# Editing an antibody against a GntR family protein

An arginine on a helix of the target, a regulatory GntR family protein from Ureibacillus xyleni, sat where both chains of an antibody Fv met it, surrounded by acidic, aromatic and aliphatic side chains. Every structure and outcome here was predicted, and nothing was measured.

Target sequence: MLKRKISRDTVHEHLIQKIYEQEYVPGDRIIETQISKFLSISQGSVREALRELEQAGIVEYIPFKGVFLKKLNEDDLAIMYAIRAEIKGLAMSFPWTT

Starting Fv: VH: QVQLKESGPGLVAPSQSLSITCTVSGFSLTSYIVNWVRQPPGKGLEWLGMILPDGSTHYNSALKSRLSISKDNSKSQVFLKMNSLHTDDTARYYCARELFGVMEYWGQGTTLTVSS VL: DIQMTQSPASLSASVGETVTITCRASGNIGNELAWYQQKQGKSPQLLVYYADVLEDGVPSRFSGSGSGTQYSLKINSLQPEDFGSYYCQHSYTSPVTFGGGTKLEIK

HC and LC mark the antibody's heavy and light chains, each numbered sequentially. That arginine, target Arg51, shared its helical face with Arg47, Leu50 and Glu54. Nearby lay the target's strand residues Tyr61 and Val67 and a loop bearing Pro63 and Phe64.

## Mutant 1

HC Glu104Tyr replaced a CDR-H3 salt bridge partner of target Arg51, and LC Thr93Ser changed a CDR-L3 residue that grazed target Phe64. The modelled interaction got weaker. The tyrosine only brushed target Arg47, which lost its salt bridge to LC Glu32, so the bulky ring may have disturbed its neighbours.

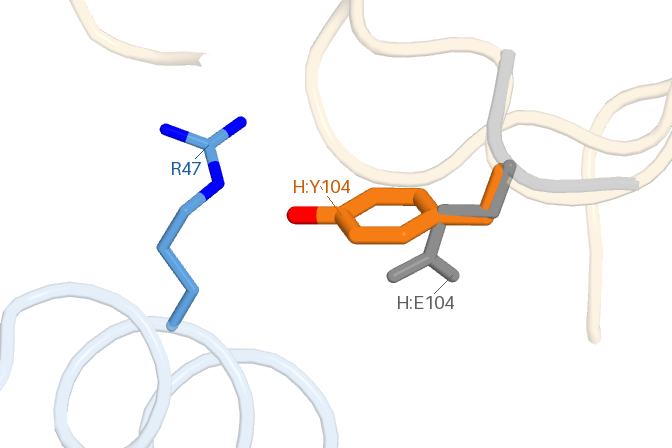
HC Glu104Tyr beside target Arg47, with the old side chain in gray laid onto the new pose, the new one orange and the target blue. Throughout, dashed lines are the polar contacts of just the one model drawn; the text follows the consensus of the predictions, so the two can differ.

## Mutant 2

HC Phe100Leu came with LC Val96Leu. The CDR-H3 phenylalanine had nestled between the target's helix and strands, while the CDR-L3 valine touched target Phe64. A far weaker modelled interaction followed, with no reliable pose to explain it.

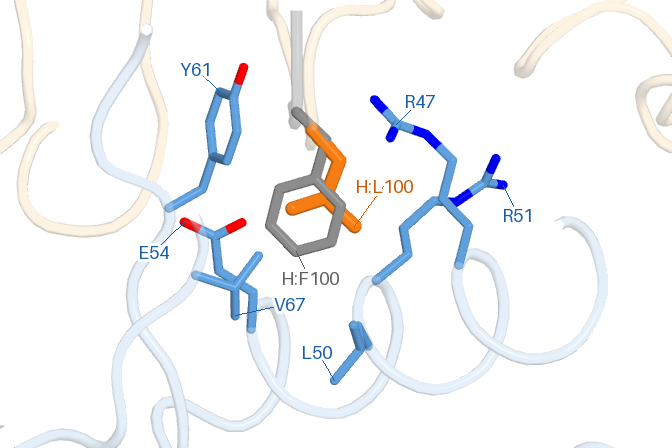
HC Phe100Leu among target Arg47, Leu50, Arg51, Glu54, Tyr61 and Val67.

## Mutant 3

HC Met50Leu, HC Gly101Ile and LC Thr93Leu were combined. The CDR-H2 methionine had rested on target Pro63 and Phe64, while the CDR-H3 glycine skimmed target Tyr61 and the threonine grazed Phe64. The modelled interaction weakened sharply, and the antibody could not be placed confidently. Isoleucine may have crowded a spot suited to glycine, though no edit was tested alone.

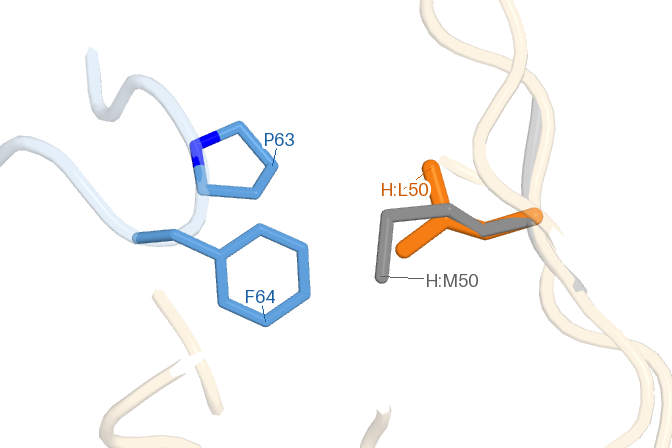
HC Met50Leu, laid onto the earlier pose, with target Pro63 and Phe64.

## Mutant 4

HC Phe100Leu returned to the pocket between helix and strands, now with LC Glu55Gln at a CDR-L2 salt bridge to target Arg51. This weakened the modelled interaction. Leucine kept target Leu50, Arg51 and Tyr61 but covered less than the ring had, and glutamine made no lasting contact. Losing the charge pair plausibly contributed.

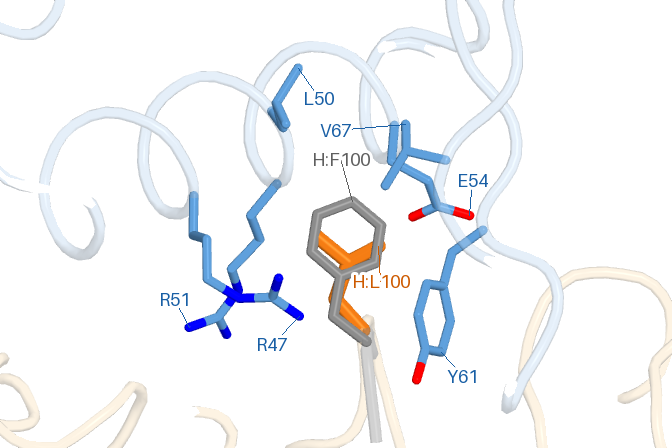
HC Phe100Leu with target residues including Leu50, Arg51 and Tyr61.

## Mutant 5

HC Phe100Val shrank the same pocket residue, and LC Tyr92Phe removed a CDR-L3 hydroxyl from a residue grazing target Phe64. The modelled interaction came out weaker, leaving the starting design as the running best. Valine kept the backbone hydrogen bond to target Arg47 but missed Leu50, Glu54 and Val67, suggesting it was too short.

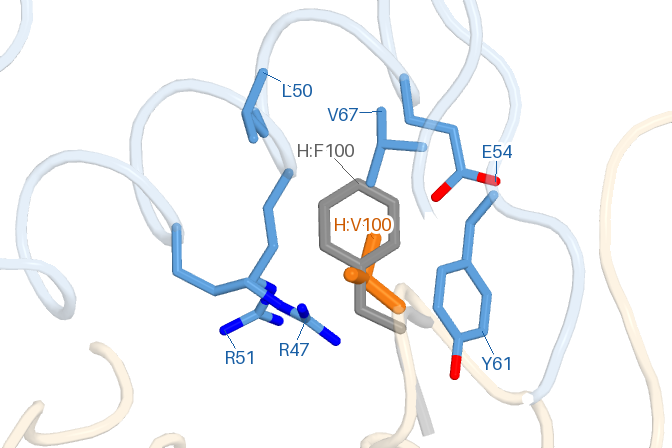
HC Phe100Val with target residues including Arg47, Leu50, Glu54 and Val67.

## Mutant 6

Both HC Val102Thr and HC Glu104His lay in CDR-H3, where the valine had no stable target contact and the glutamate paired with target Arg51. The modelled interaction got stronger, and both edits entered the running best. Threonine also lacked a steady contact, and histidine only grazed Arg51. The contacts did not explain the gain, but this salt bridge appeared dispensable.

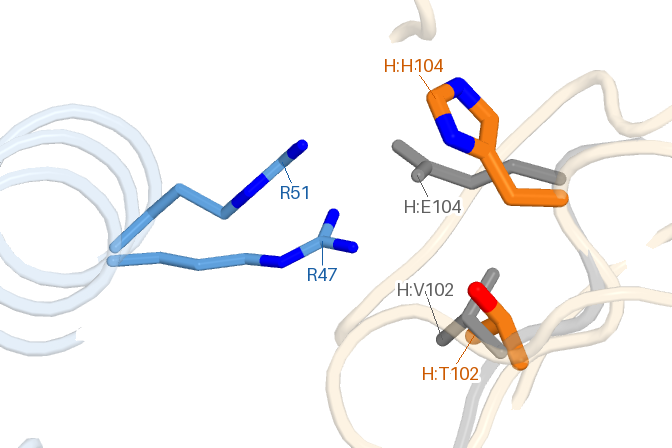
HC Glu104His and Val102Thr near target Arg47 and Arg51, with the old binder laid onto the new pose.

## Mutant 7

HC Gly101Asn added a side chain near target Tyr61, and LC Ser94Lys changed a CDR-L3 residue lying against target Phe64. The modelled interaction became much weaker. No dependable pose emerged, so it was only a guess that one or both positions needed a small residue.

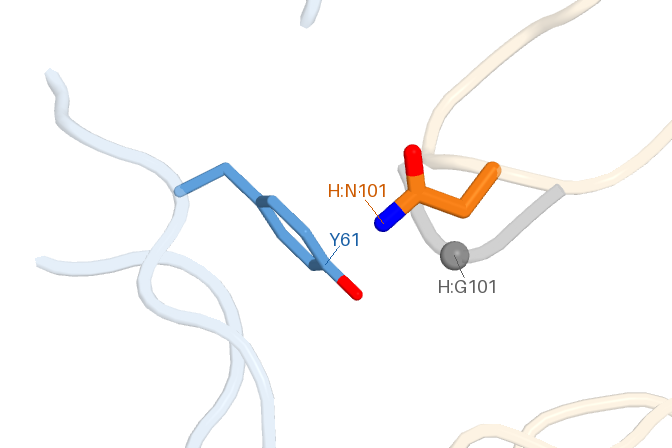
HC Gly101Asn beside target Tyr61.

## Mutant 8

HC Leu99His altered a CDR-H3 contact with target Arg51, while HC Thr102Ile changed a residue with no steady partner. The result was a weaker modelled interaction. Yet histidine reached target Glu54 and Gln55 too, hydrogen bonding to Glu54. Burying a polar ring may have cost more than it returned, or isoleucine may have unsettled the loop.

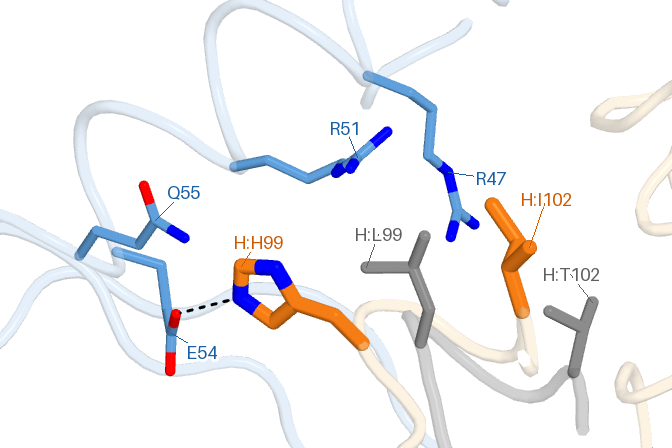
HC Leu99His and Thr102Ile with target Arg47, Arg51, Glu54 and Gln55.

## Mutant 9

In CDR-L2, LC Tyr50Asp replaced a ring resting on target Arg47, and LC Asp56Ala removed a negative charge near target Glu48. The modelled interaction weakened. That was despite a new salt bridge from the introduced aspartate to Arg47 and the end of the like-charge pairing. Tyrosine's broad surface was perhaps worth more than either.

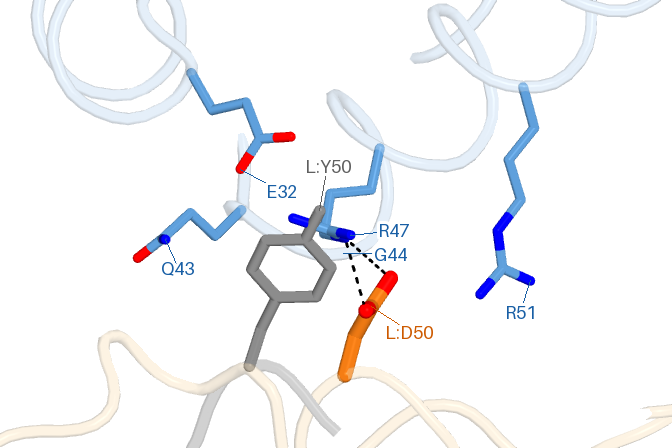
LC Tyr50Asp with target Glu32, Gln43, Gly44, Arg47 and Arg51.

## Mutant 10

HC Glu98Tyr changed a CDR-H3 residue at the fringe of target Tyr61 and Pro63, and HC Leu99Ile reshaped the contact with target Arg51. The modelled interaction was essentially unchanged, and neither edit was kept. Tyrosine settled against Pro63 while isoleucine nearly lost Arg51, so the effects may have cancelled.

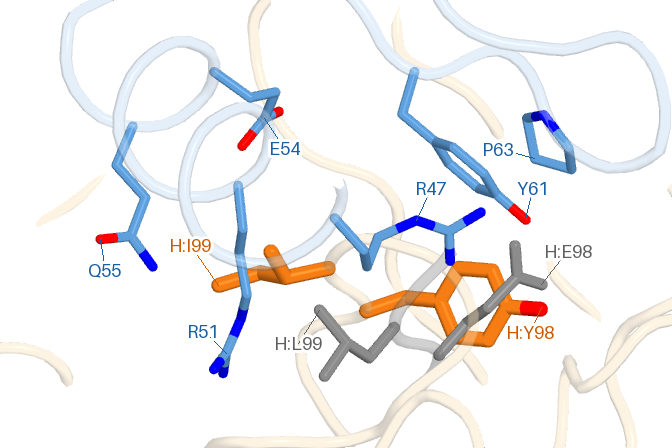
HC Leu99Ile and Glu98Tyr with target residues including Arg51, Tyr61 and Pro63.

## Mutant 11

LC Asn31Phe and LC Glu32Leu made CDR-L1 more hydrophobic. In the running best, the asparagine brushed target Gln43 and the glutamate lay near the target's own Glu32. The modelled interaction was far weaker, with no trustworthy pose. Greasy side chains probably suited this polar edge poorly.

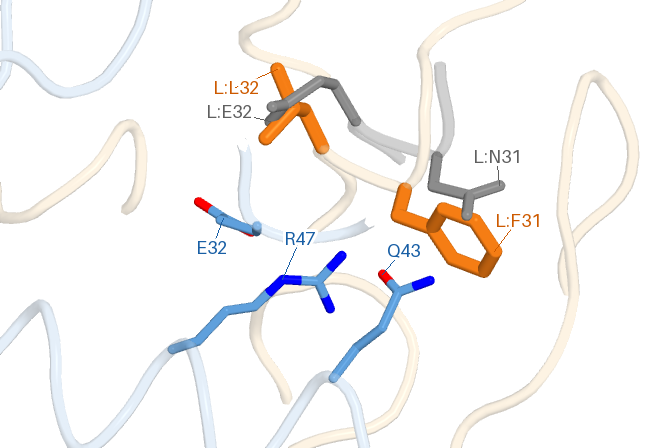
LC Asn31Phe and Glu32Leu with target Glu32, Gln43 and Arg47.

## Mutant 12

HC Phe100Leu was paired with LC Tyr92Met. The phenylalanine had touched target Leu50, Arg51, Glu54, Tyr61 and Val67, and the tyrosine had skimmed target Phe64. The modelled interaction strengthened, making this the running best.

Leucine gave up Val67 but gained target Arg47, HC Leu99 reached target Gln55, and methionine only grazed Phe64. Since the same leucine appeared in mutants 2 and 4, the companion edits or the altered CDR-H3 likely made the difference.

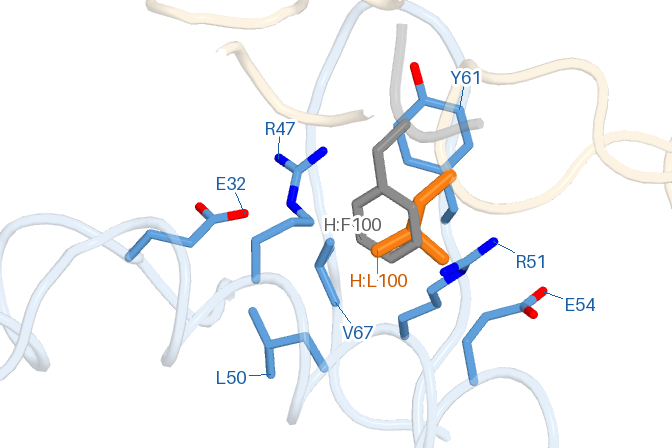
HC Phe100Leu with target residues including Arg47, Leu50, Tyr61 and Val67.

## Mutant 13

HC Tyr32Phe changed a CDR-H1 residue grazing target Glu54 and Gln55, and HC His58Glu a CDR-H2 contact with target Phe64. LC Tyr49Ile replaced a framework ring that lay against target Arg47 and Arg51, hydrogen bonding to the latter. Together they weakened the modelled interaction.

Phenylalanine leaned on Gln55 and glutamate retained Phe64, but isoleucine lost Arg47 and the hydrogen bond. That loss may have outweighed new HC hydrogen bonds to Glu54 and Gln55.

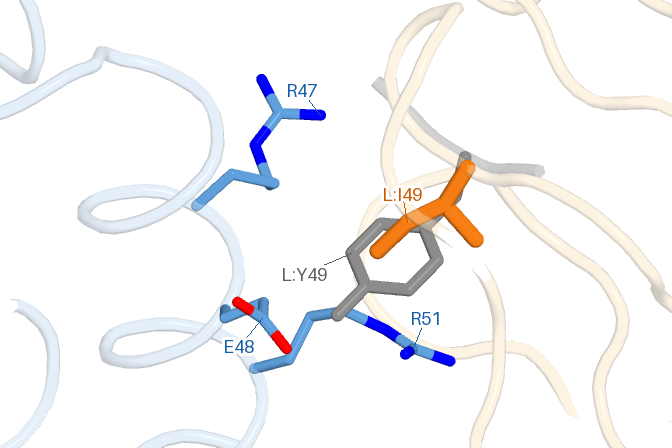
LC Tyr49Ile with target Arg47, Glu48 and Arg51.

## Mutant 14

HC His58Glu, beside target Phe64, joined HC Leu100Ile in the pocket and HC His104Gln, whose histidine by then hydrogen bonded to target Arg51. The modelled interaction grew stronger, and all three edits were carried forward.

Isoleucine held leucine's contacts and added target Val67, while HC Leu99 gained target Glu54. Glutamate stayed against Phe64, and glutamine merely brushed Arg51. A better pocket fit was a plausible cause, though it was not isolated.

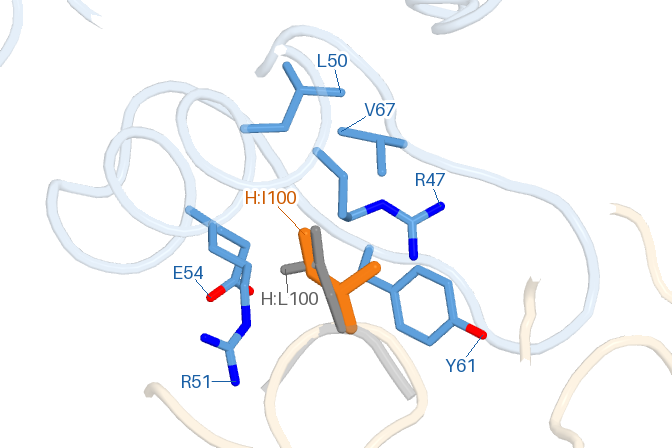
HC Leu100Ile among target Arg47, Leu50, Arg51, Glu54, Tyr61 and Val67.

## Mutant 15

HC Leu52Glu put a charge at a CDR-H2 contact with target Pro63, and HC Ile100Phe restored the pocket's ring. The modelled interaction got much weaker. Both positions kept their partners, but HC Leu99 lost target Glu54 and Gln55. A carboxylate against nonpolar proline was probably costly, and the ring may have shifted CDR-H3.

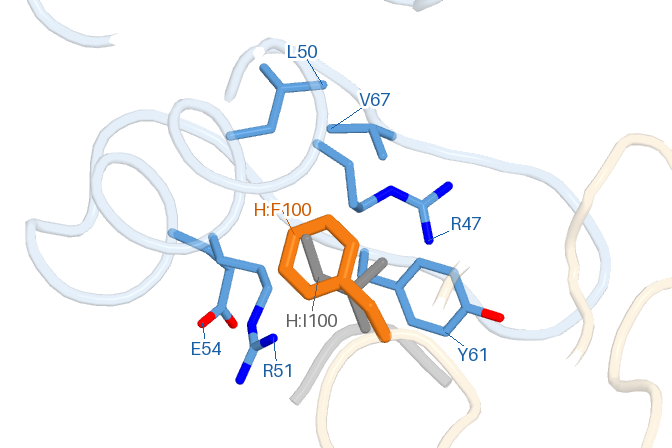
HC Ile100Phe with target residues including Leu50, Glu54, Tyr61 and Val67.

## Mutant 16

LC Tyr49Phe trimmed the hydroxyl from the ring against target Arg47 and Arg51. LC Leu54Gln changed a CDR-L2 residue whose backbone hydrogen bonded to target Arg4. The modelled interaction held about level, so the running best stood. Phenylalanine kept both arginines and added target Glu48, and the backbone bond survived, suggesting that neither the hydroxyl nor the leucine side chain was essential.

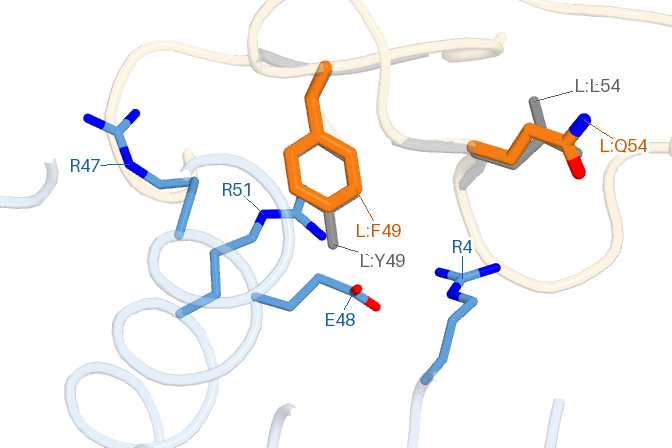
LC Tyr49Phe and Leu54Gln with target Arg4, Arg47, Glu48 and Arg51.

## What the target wanted

Mutant 14 was the overall best, with a far stronger modelled interaction than the start and a confidently predicted interface. It carried HC His58Glu, Phe100Ile, Val102Thr and Glu104Gln, plus LC Tyr92Met.

Final Fv: VH: QVQLKESGPGLVAPSQSLSITCTVSGFSLTSYIVNWVRQPPGKGLEWLGMILPDGSTEYNSALKSRLSISKDNSKSQVFLKMNSLHTDDTARYYCARELIGTMQYWGQGTTLTVSS VL: DIQMTQSPASLSASVGETVTITCRASGNIGNELAWYQQKQGKSPQLLVYYADVLEDGVPSRFSGSGSGTQYSLKINSLQPEDFGSYYCQHSMTSPVTFGGGTKLEIK

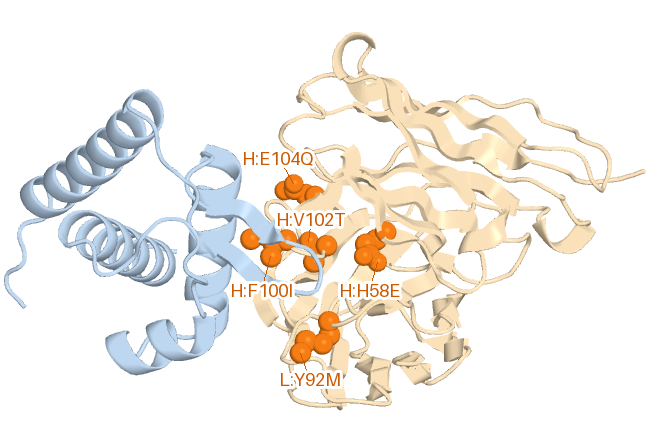
The final complex, with the target pale blue, the antibody pale orange and side chains that differ from the start as orange spheres.

Edits always came in groups, so preferences at single positions remained inferences. The predictions favored a hydrophobic CDR-H3 anchor, with HC Ile100 between the target's helix and strands and HC Leu99 alongside. At HC position 104, histidine or glutamine could replace the acid.

Around the target's Arg47 and Arg51, they favored aromatic rings at LC positions 49 and 50, with LC Glu32 and Glu55 supplying salt bridges. Target Pro63 suited nonpolar HC Ile33, Met50 and Leu52, while target Phe64 met HC Glu58 and the compact LC Ser94 and Val96.

The predictions argued against enlarging HC Gly101, LC Ser94 or LC Val96, making CDR-L1 greasy, or giving the HC an acid at position 52, valine at 100 or tyrosine at 104.